The starting design is an antibody Fv set against a mostly helical face of HapK, a REDY-like protein from the Terrabacteria group.

Target sequence: MPVVFFLNKLRDGVDPDAYEKWIREVDYPTARALPQIKSYVVAKIDGTLDGKPSPYPYIERVEITDLAEYQAALANGEGMEDFFNQWSSFVGESIAVHGEEIE

Starting design: VH: QVQLVQSGAEVKKPGASVKVSCKASGYDIRSPTVNWMRQAPGQGLEWMGWILFDIDMITYADKFQGRVTFTLDTSISTAYMELSRLRSDDTAVYYCARPSSRNRDKEYWGQGTLVTVSS VL: DVVMTQSPLSLPVTLGQPASISCRSSQSLLDFLGLDRLHWYLQKPGQSPQLLIYLASNRASGVPDRFSGSGSGTDFTLKISRVEAEDVGVYYCMQNVLSHRTFGQGTKLEIK

In silico complex, binder last:
Amino acid sequence: MPVVFFLNKLRDGVDPDAYEKWIREVDYPTARALPQIKSYVVAKIDGTLDGKPSPYPYIERVEITDLAEYQAALANGEGMEDFFNQWSSFVGESIAVHGEEIE
Amino acid sequence: QVQLVQSGAEVKKPGASVKVSCKASGYDIRSPTVNWMRQAPGQGLEWMGWILFDIDMITYADKFQGRVTFTLDTSISTAYMELSRLRSDDTAVYYCARPSSRNRDKEYWGQGTLVTVSS
Amino acid sequence: DVVMTQSPLSLPVTLGQPASISCRSSQSLLDFLGLDRLHWYLQKPGQSPQLLIYLASNRASGVPDRFSGSGSGTDFTLKISRVEAEDVGVYYCMQNVLSHRTFGQGTKLEIK
């Protein structure tokens, strides 16, 4: 099952509550309207198991239909440039990885 | 035909404020983002910031932080940029721009508003 | 801040000849999708800027196919295969890989 994970760090000075509101009101509706996205969730990471702050306080899991189709939808989709500008106002650093879930 | 129509040219003295309007007309203006730029005479483009009106998010470029305010009146489809404590080096043409909500390959720009700051 | 550097700043060209404009950024413009967030604008005399090329290589609506963009990461090029009189103006590259847009200094294209 093809998946993409995003390991995100917010920009300095960004209010986490504002980011989470944006996730609920804009990010989730936008992502869930794309046929190339089967499932989309964002986890708020409380810390490492040994009690330290996470280097990535937010992790996105995206279940997709196909990597090329997913990338094309984000590159060429209606409203995607505006969506990216919004996302980049919150997220200052991101590592995006893709693969297959082991069933 | 989507148009962004900006308010007319203004002449201001140093220390005053100016408020530039940017009214959207035509069909689909559902894009939530308005960018503001300026261009001093004979110079290049400079980004001032943007406002995302759906969730009341605003970003100001560092240079303008504390002097610029973006506001919206959604009932008349109009965005505003107010710049305070004007200096002579604020003389420029000010532009608003909005992306198309339907087409990534289209961006709408206002006609520009010349603001002249002179003593 | 991401610094965008254009070359040349002045570009006199004979009608019908090719033209090439370089844009270099102080850091990579690749986003998390592997897309280069580099765009090209043309400001014709007396007009507002208009989008020519988005995401490094895609022509905006209504832009003739004699315009092409290329490059990746930090080094980008706009090419005009055959310059026409209507191509006169100032060309800007712009990045938005970070929330703050930054523009190159501009390249003034003139007909010799």

Every structure and binding effect here comes from prediction, so each is presumably a fair guess, but none is measured. Numbering is sequential along each chain. Binder residues are marked heavy or light, and all others are the target's.

The light chain's first loop lies against the hydrophobic Phe6, Leu74, Phe84 and Trp87. Nearby, Glu81 forms salt bridges with light Arg37 and heavy Arg104. Heavy Thr33 hydrogen-bonds to Asp82, and the second heavy loop covers Asn85, Gln86, Ser89 and Phe90. Each variant is built on and compared with the parent, the best design so far.

What happens with threonine in place of light Tyr54, which grazes Asn76, and tyrosine in place of light Asn96, which hydrogen-bonds to Glu81? The pair is predicted to be neutral, and the parent stays. Light Tyr96 keeps the bond and packs against Glu81, while heavy Arg104 loses its salt bridge there. Gain and loss may cancel.

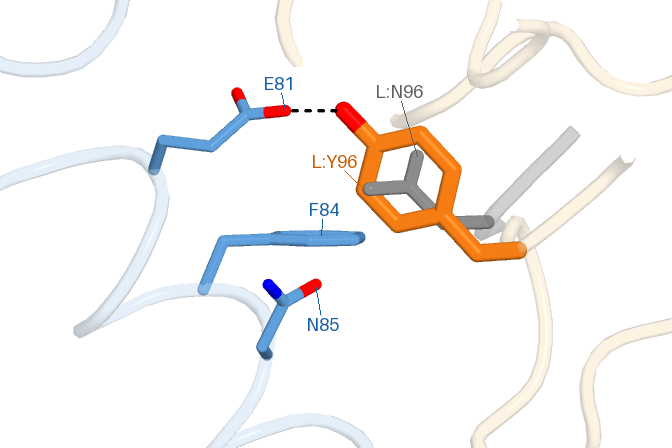
Tyrosine (orange) in place of light Asn96 (gray), with the target's Glu81, Phe84 and Asn85 in blue. The close-ups each come from a single predicted structure, whose polar contacts are dashed; a bond that most other predictions lack is treated as absent in the text.

Light Arg37 pairs with Glu81 and rests on Phe84, while light Leu98 brushes Arg11 and Ser88. How do glycine and tyrosine fare in their respective places? Predicted affinity is far lower. No reliable pose emerges, so contacts cannot explain the drop, though glycine has no charge to offer Glu81.

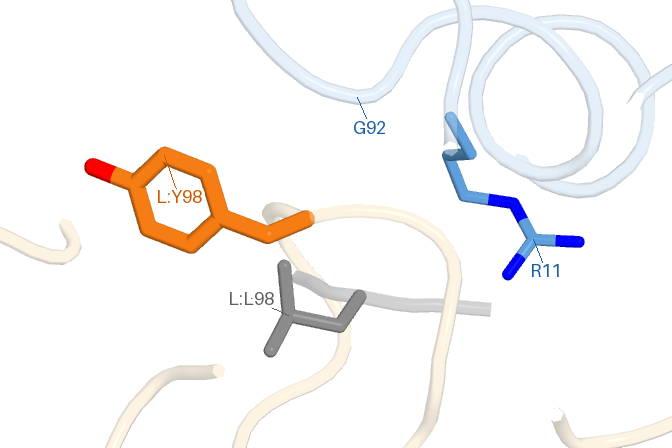
Tyrosine in place of light Leu98, with Arg11 and Gly92.

What if tyrosine in place of light Leu98 comes with isoleucine in place of light Asp31, which lies against Phe84, and histidine in place of light Tyr54, beside Asn76? Predicted affinity is about the same, and the changes are not kept. Light Tyr98 reaches Trp87 and Val91 through Ser94, and its backbone bonds to Arg11. Light Ile31 still meets Phe84, but heavy Thr33 loses its bond to Asp82. A broader footprint need not mean tighter predicted binding.

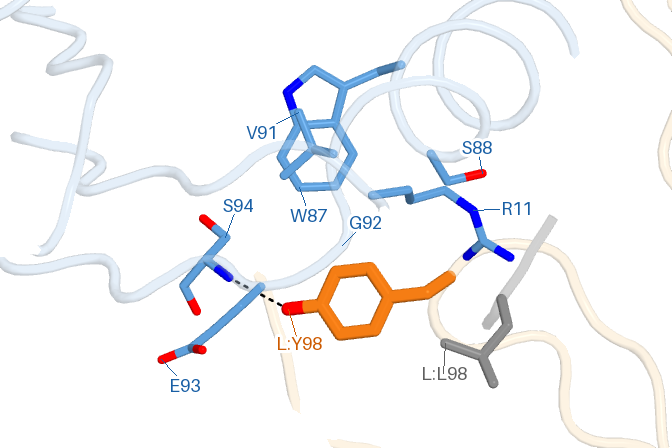
Tyrosine in place of light Leu98, with Arg11, Trp87, Ser88 and Val91 through Ser94.

Heavy Thr33 bonds to Asp82, heavy Met57 rests on Phe90, and light Leu55 skims Ala75. What do tyrosine, phenylalanine and tryptophan do in their respective places? They are predicted to impair binding. The pose is uncertain, and although the bulky rings might crowd the interface, none can be singled out.

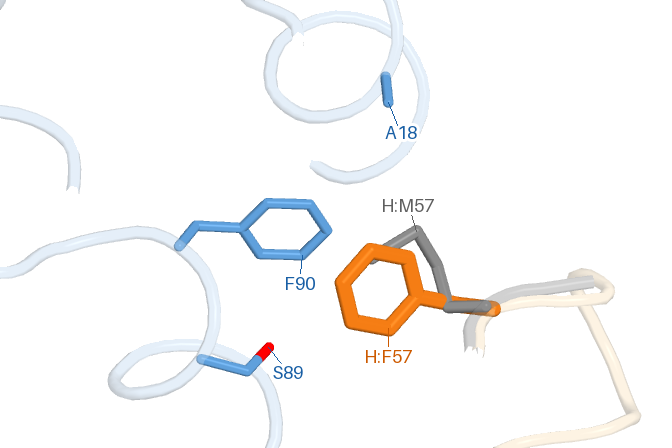
Phenylalanine in place of heavy Met57, with Ala18, Ser89 and Phe90.

How about histidine in place of heavy Thr33, the partner of Asp82, with tyrosine in place of light Phe32, which sits among Phe6, Phe84 and Trp87? This variant is predicted to be deleterious. With no dependable pose, one can only guess that histidine fits poorly or that the hydroxyl is unwelcome among nonpolar rings.

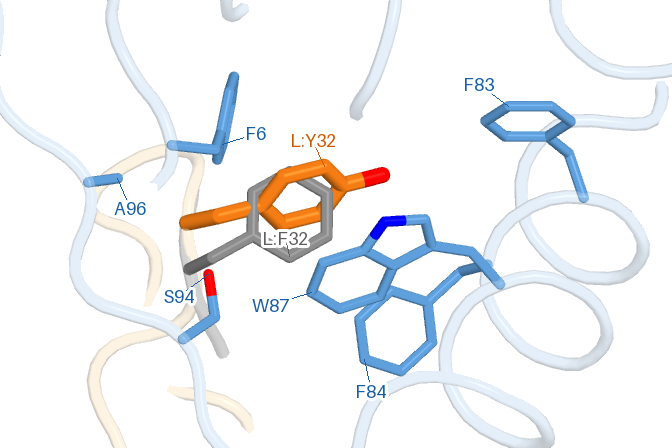
Tyrosine in place of light Phe32, with Phe6, Phe83, Phe84 and Trp87.

Heavy Ser31 just reaches Asp82, while heavy Arg104 pairs with Glu81 and bonds to the backbone of Leu74, Ala75 and Met80. What follows from tyrosine in place of the serine and leucine in place of the arginine? Predicted affinity is lower, and the binder cannot be placed with confidence. Leucine can make none of arginine's polar side-chain contacts, a plausible cost, but the tyrosine may also matter.

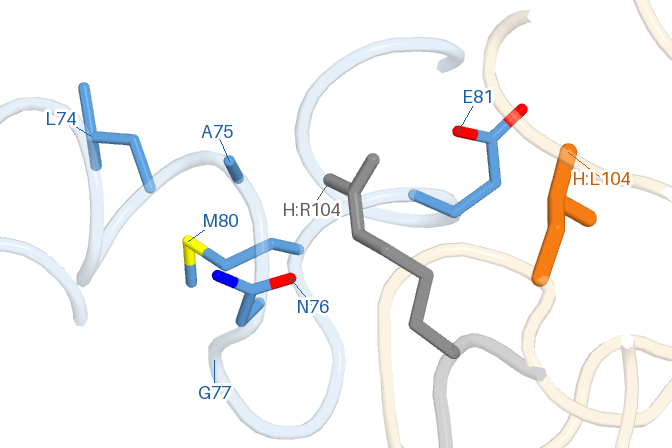
Leucine in place of heavy Arg104, laid onto the parent's pose, with Leu74, Ala75, Met80 and Glu81.

What comes of valine in place of light Phe32, against Phe6, Phe84 and Trp87, and asparagine in place of light Leu98, at the fringe of Arg11 and Ser88? The pair is predicted to improve binding, and this variant becomes the parent. Light Val32 gives up Phe84, keeps Phe6 and Trp87, and adds Ser94, Ile95 and Ala96. The backbone of light Asn98 bonds to Arg11. A compact nonpolar side chain may settle better against the target's strands, though either change could be responsible.

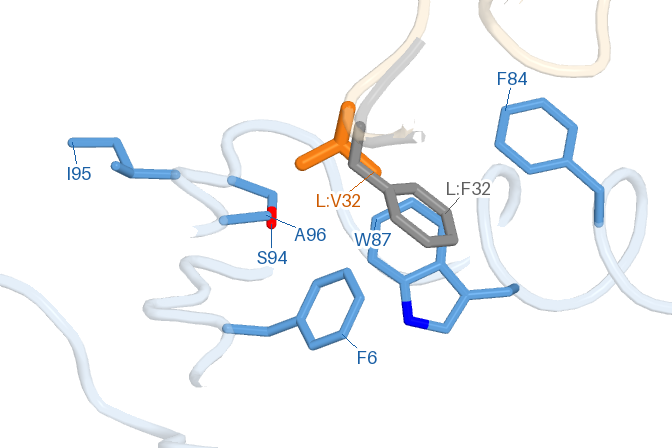
Valine in place of light Phe32, with Phe6, Phe84, Trp87 and Ser94 through Ala96.

In this parent, heavy Leu52 touches Gln86, heavy Arg104 lies against Asn76, and light Tyr54 grazes Asn76. What is the effect of phenylalanine, lysine and aspartate in their respective places? The set is predicted to be deleterious. The binder sits differently, with heavy Phe52 on Phe84, Trp87 and Ser88, and heavy Lys104 bonded to Ser89. This suggests that the original arrangement accommodates the combination poorly.

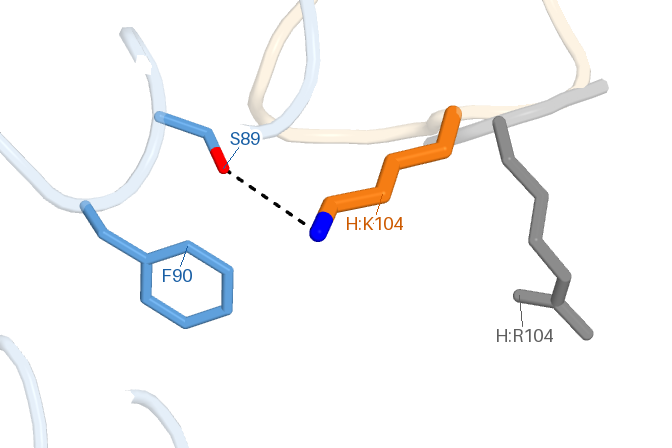
Lysine in place of heavy Arg104, with Ser89 and Phe90 and the parent laid onto the new pose.

Suppose serine stands in place of both heavy Arg104, on Asn76, and light Arg37, on Glu81 and Phe84. How does the design respond? Its predicted affinity is lower. Heavy Ser104 scarcely reaches Glu78, light Ser37 makes no lasting contact, and heavy Trp50 leaves Asn85. Short, uncharged serines probably leave this acidic stretch poorly matched.

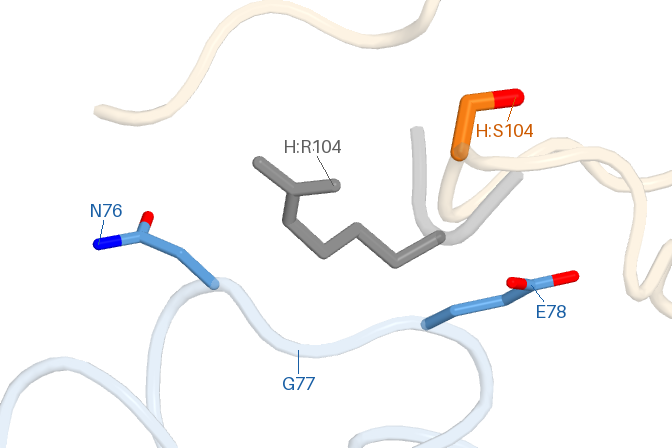
Serine in place of heavy Arg104, with Asn76, Gly77 and Glu78.

What about glycine in place of light Arg37, the partner of Glu81, along with glutamine in place of heavy Thr59, which skims Ser89, and serine in place of light Asn58, which has no stable contact? These changes are predicted to impair binding. Heavy Gln59 packs against Ser89, but neither new light residue engages the target, and heavy Arg104 leaves Asn76. The missing salt bridge is again a suspect, though it is not tested alone.

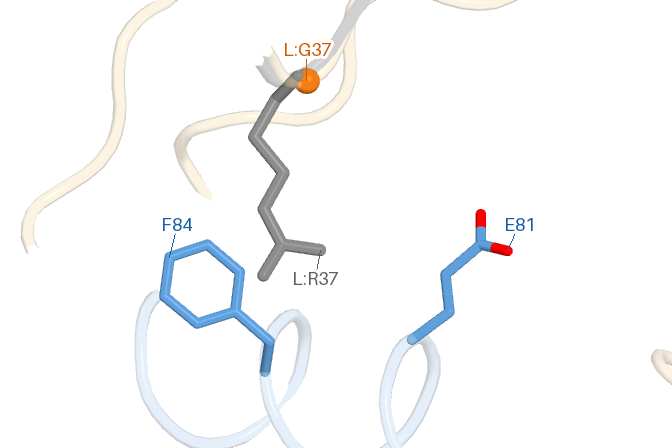
Glycine in place of light Arg37, with Glu81 and Phe84.

Heavy Leu52 meets Gln86, while light Val97 and light Ser99 brush the helix around Ser88. How do isoleucine, leucine and glycine perform in their respective places? Predicted affinity is essentially unchanged, so the parent stays. Heavy Ile52 shifts to Asn85, light Leu97 grazes Phe84, and light Gly99 falls out of contact. These positions seem to tolerate modest changes.

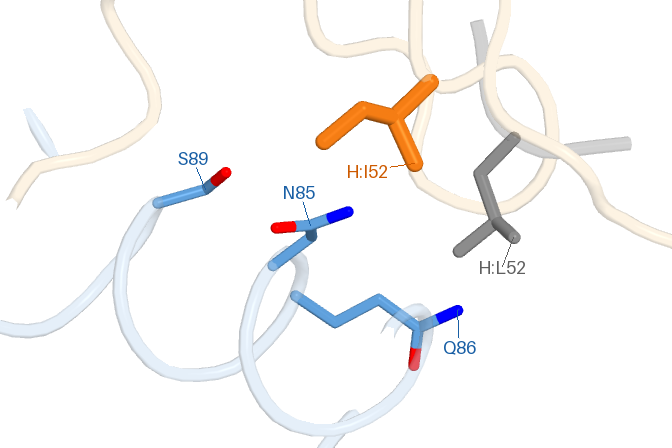
Isoleucine in place of heavy Leu52, with Asn85, Gln86 and Ser89.

What results from lysine in place of heavy Arg102, which rests on Glu78, and glutamine in place of light Asn98, whose backbone bonds to Arg11? The variant is predicted to be neutral and is set aside. Both contacts persist, probably because lysine is also long and positive, and a backbone bond asks little of its side chain.

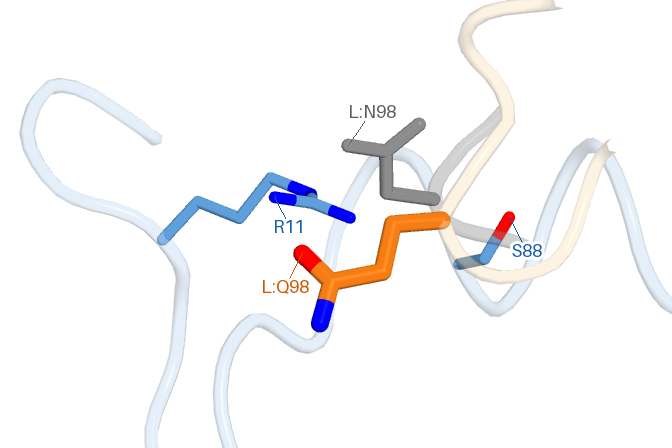
Glutamine in place of light Asn98, with Arg11 and Ser88.

And if glutamine in place of light Asn98 joins tyrosine in place of light Leu35, on Ala75, and valine in place of light Arg37, on Glu81 and Phe84? The combination is predicted to impair binding severely. Light Tyr35 bonds to the backbone of Gln71 and Ala72, and light Gln98 to Arg11, but light Val37 holds nothing and light Asp31 loses Phe84. The new bonds apparently cannot offset the losses around Glu81 and Phe84.

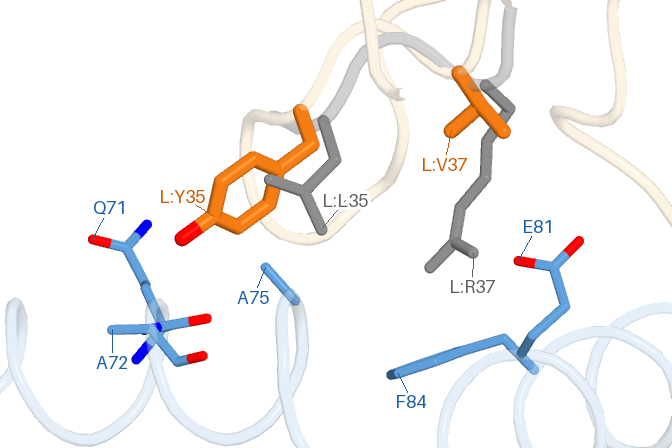
Tyrosine in place of light Leu35 and valine in place of light Arg37, with Gln71, Ala72, Ala75, Glu81 and Phe84.

Heavy Arg102 rests on Glu78, light Leu33 lies against Phe6 and Leu74, and light Val97 skims Phe84 and Ser88. What happens with lysine, phenylalanine and leucine in their respective places? Predicted affinity is far higher, and all three pass into the new parent. Light Phe33 keeps Phe6 and Leu74, adds Phe84 and Trp87, and bonds through its backbone to Gln71. Heavy Lys102 and light Leu97 make only glancing contact, and both appear in earlier neutral variants. Fuller packing of the aromatic patch is therefore a reasonable inference, but no variant isolates it.

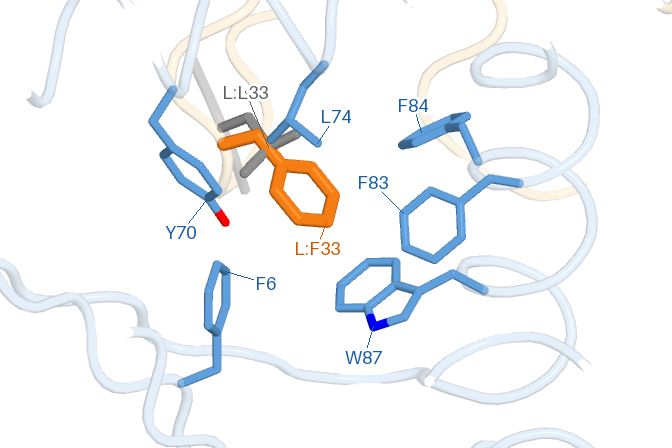
Phenylalanine in place of light Leu33, with Phe6, Tyr70, Leu74, Phe83, Phe84 and Trp87.

Heavy Thr33 now bonds to Asp82 and Asn85, heavy Arg104 engages Ala75, Asn76 and Glu81, and light Leu55 rests on Ala75. What do arginine, lysine and isoleucine bring in their respective places? They are predicted to be strongly deleterious. Heavy Arg33 gains a salt bridge to Asp82 but drops Asn85, and heavy Lys104 meets only Asn76 and Gly77. Light Ile55 keeps Ala75. Positive charge alone seems insufficient here, with reach and bonding geometry likely mattering too.

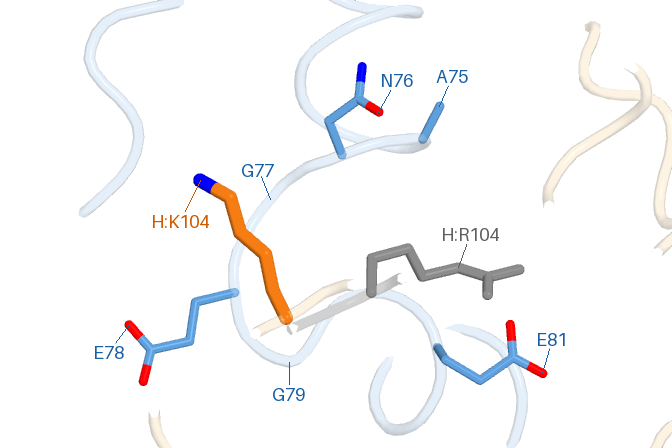
Lysine in place of heavy Arg104, with Ala75 through Gly79 and Glu81.

How does the design take glutamate in place of heavy Leu52, on Asn85, and lysine in place of light Asp31, on Phe84? Predicted affinity is lower. Heavy Glu52 bonds to Gln86 but sits near the negative Asp82, while light Lys31 lies on Phe84 and Trp87 near the positive Arg11. Repulsion at either site may contribute, as may the lost bonds from heavy Ser101 to Gly79 and from heavy Arg104 to Ala75.

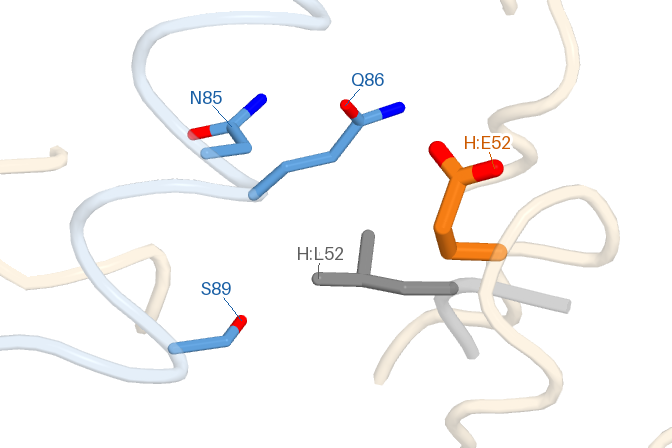
Glutamate in place of heavy Leu52, with Asn85, Gln86 and Ser89.

What of asparagine in place of heavy Thr33, bonded to Asp82 and Asn85, with glutamate in place of light Ser99, which brushes Arg11? The pair is predicted to impair binding. Light Glu99 lies against Arg11 without forming a salt bridge, heavy Asn33 holds only Asp82, and heavy Ser101 loses its backbone bond to Gly79. Threonine may fit this spot better, though the two changes cannot be separated.

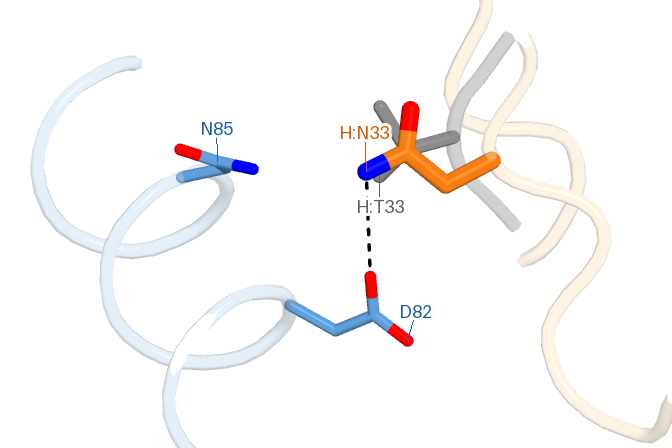
Asparagine in place of heavy Thr33, with Asp82 and Asn85.

The best design overall differs from the start by light Val32, light Phe33, light Leu97, light Asn98 and heavy Lys102. Its predicted affinity is far higher than the starting design's, and its interface is modelled with confidence.

Final design: VH: QVQLVQSGAEVKKPGASVKVSCKASGYDIRSPTVNWMRQAPGQGLEWMGWILFDIDMITYADKFQGRVTFTLDTSISTAYMELSRLRSDDTAVYYCARPSSKNRDKEYWGQGTLVTVSS VL: DVVMTQSPLSLPVTLGQPASISCRSSQSLLDVFGLDRLHWYLQKPGQSPQLLIYLASNRASGVPDRFSGSGSGTDFTLKISRVEAEDVGVYYCMQNLNSHRTFGQGTKLEIK

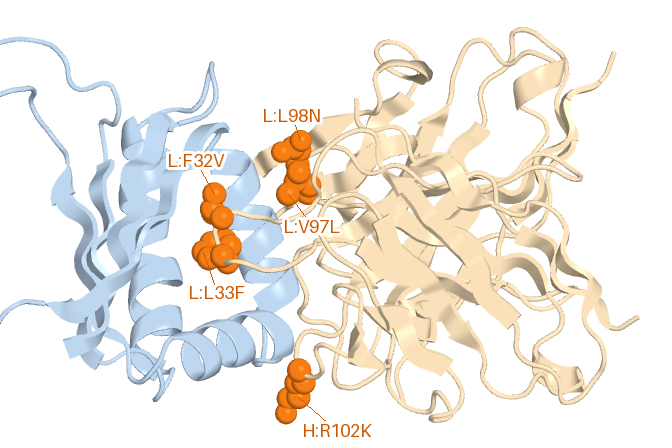
The final complex, with the target pale blue, the binder pale orange and the side chains that differ from the start as orange spheres.

The predictions favor a binder that covers Phe6, Leu74, Phe84 and Trp87 with nonpolar side chains, compact at light position 32 and aromatic at light position 33. Around Glu81 they favor keeping light Arg37 and heavy Arg104, supported by a hydrogen bond from light Asn96 and a salt bridge from light Arg101. The small, polar heavy Thr33 serves Asp82 and Asn85, heavy Ser101 pairs with the backbone of Gly79, and hydrophobic residues of the second heavy loop cover the helix from Asn85 to Phe90.

Heavy position 102 and light positions 97 and 98 appear more forgiving. By contrast, every variant that replaces light Arg37, heavy Arg104 or heavy Thr33 has lower predicted affinity, although always alongside other changes. The predictions argue against trading those residues for contacts elsewhere, and against placing like charges beside Asp82 or Arg11.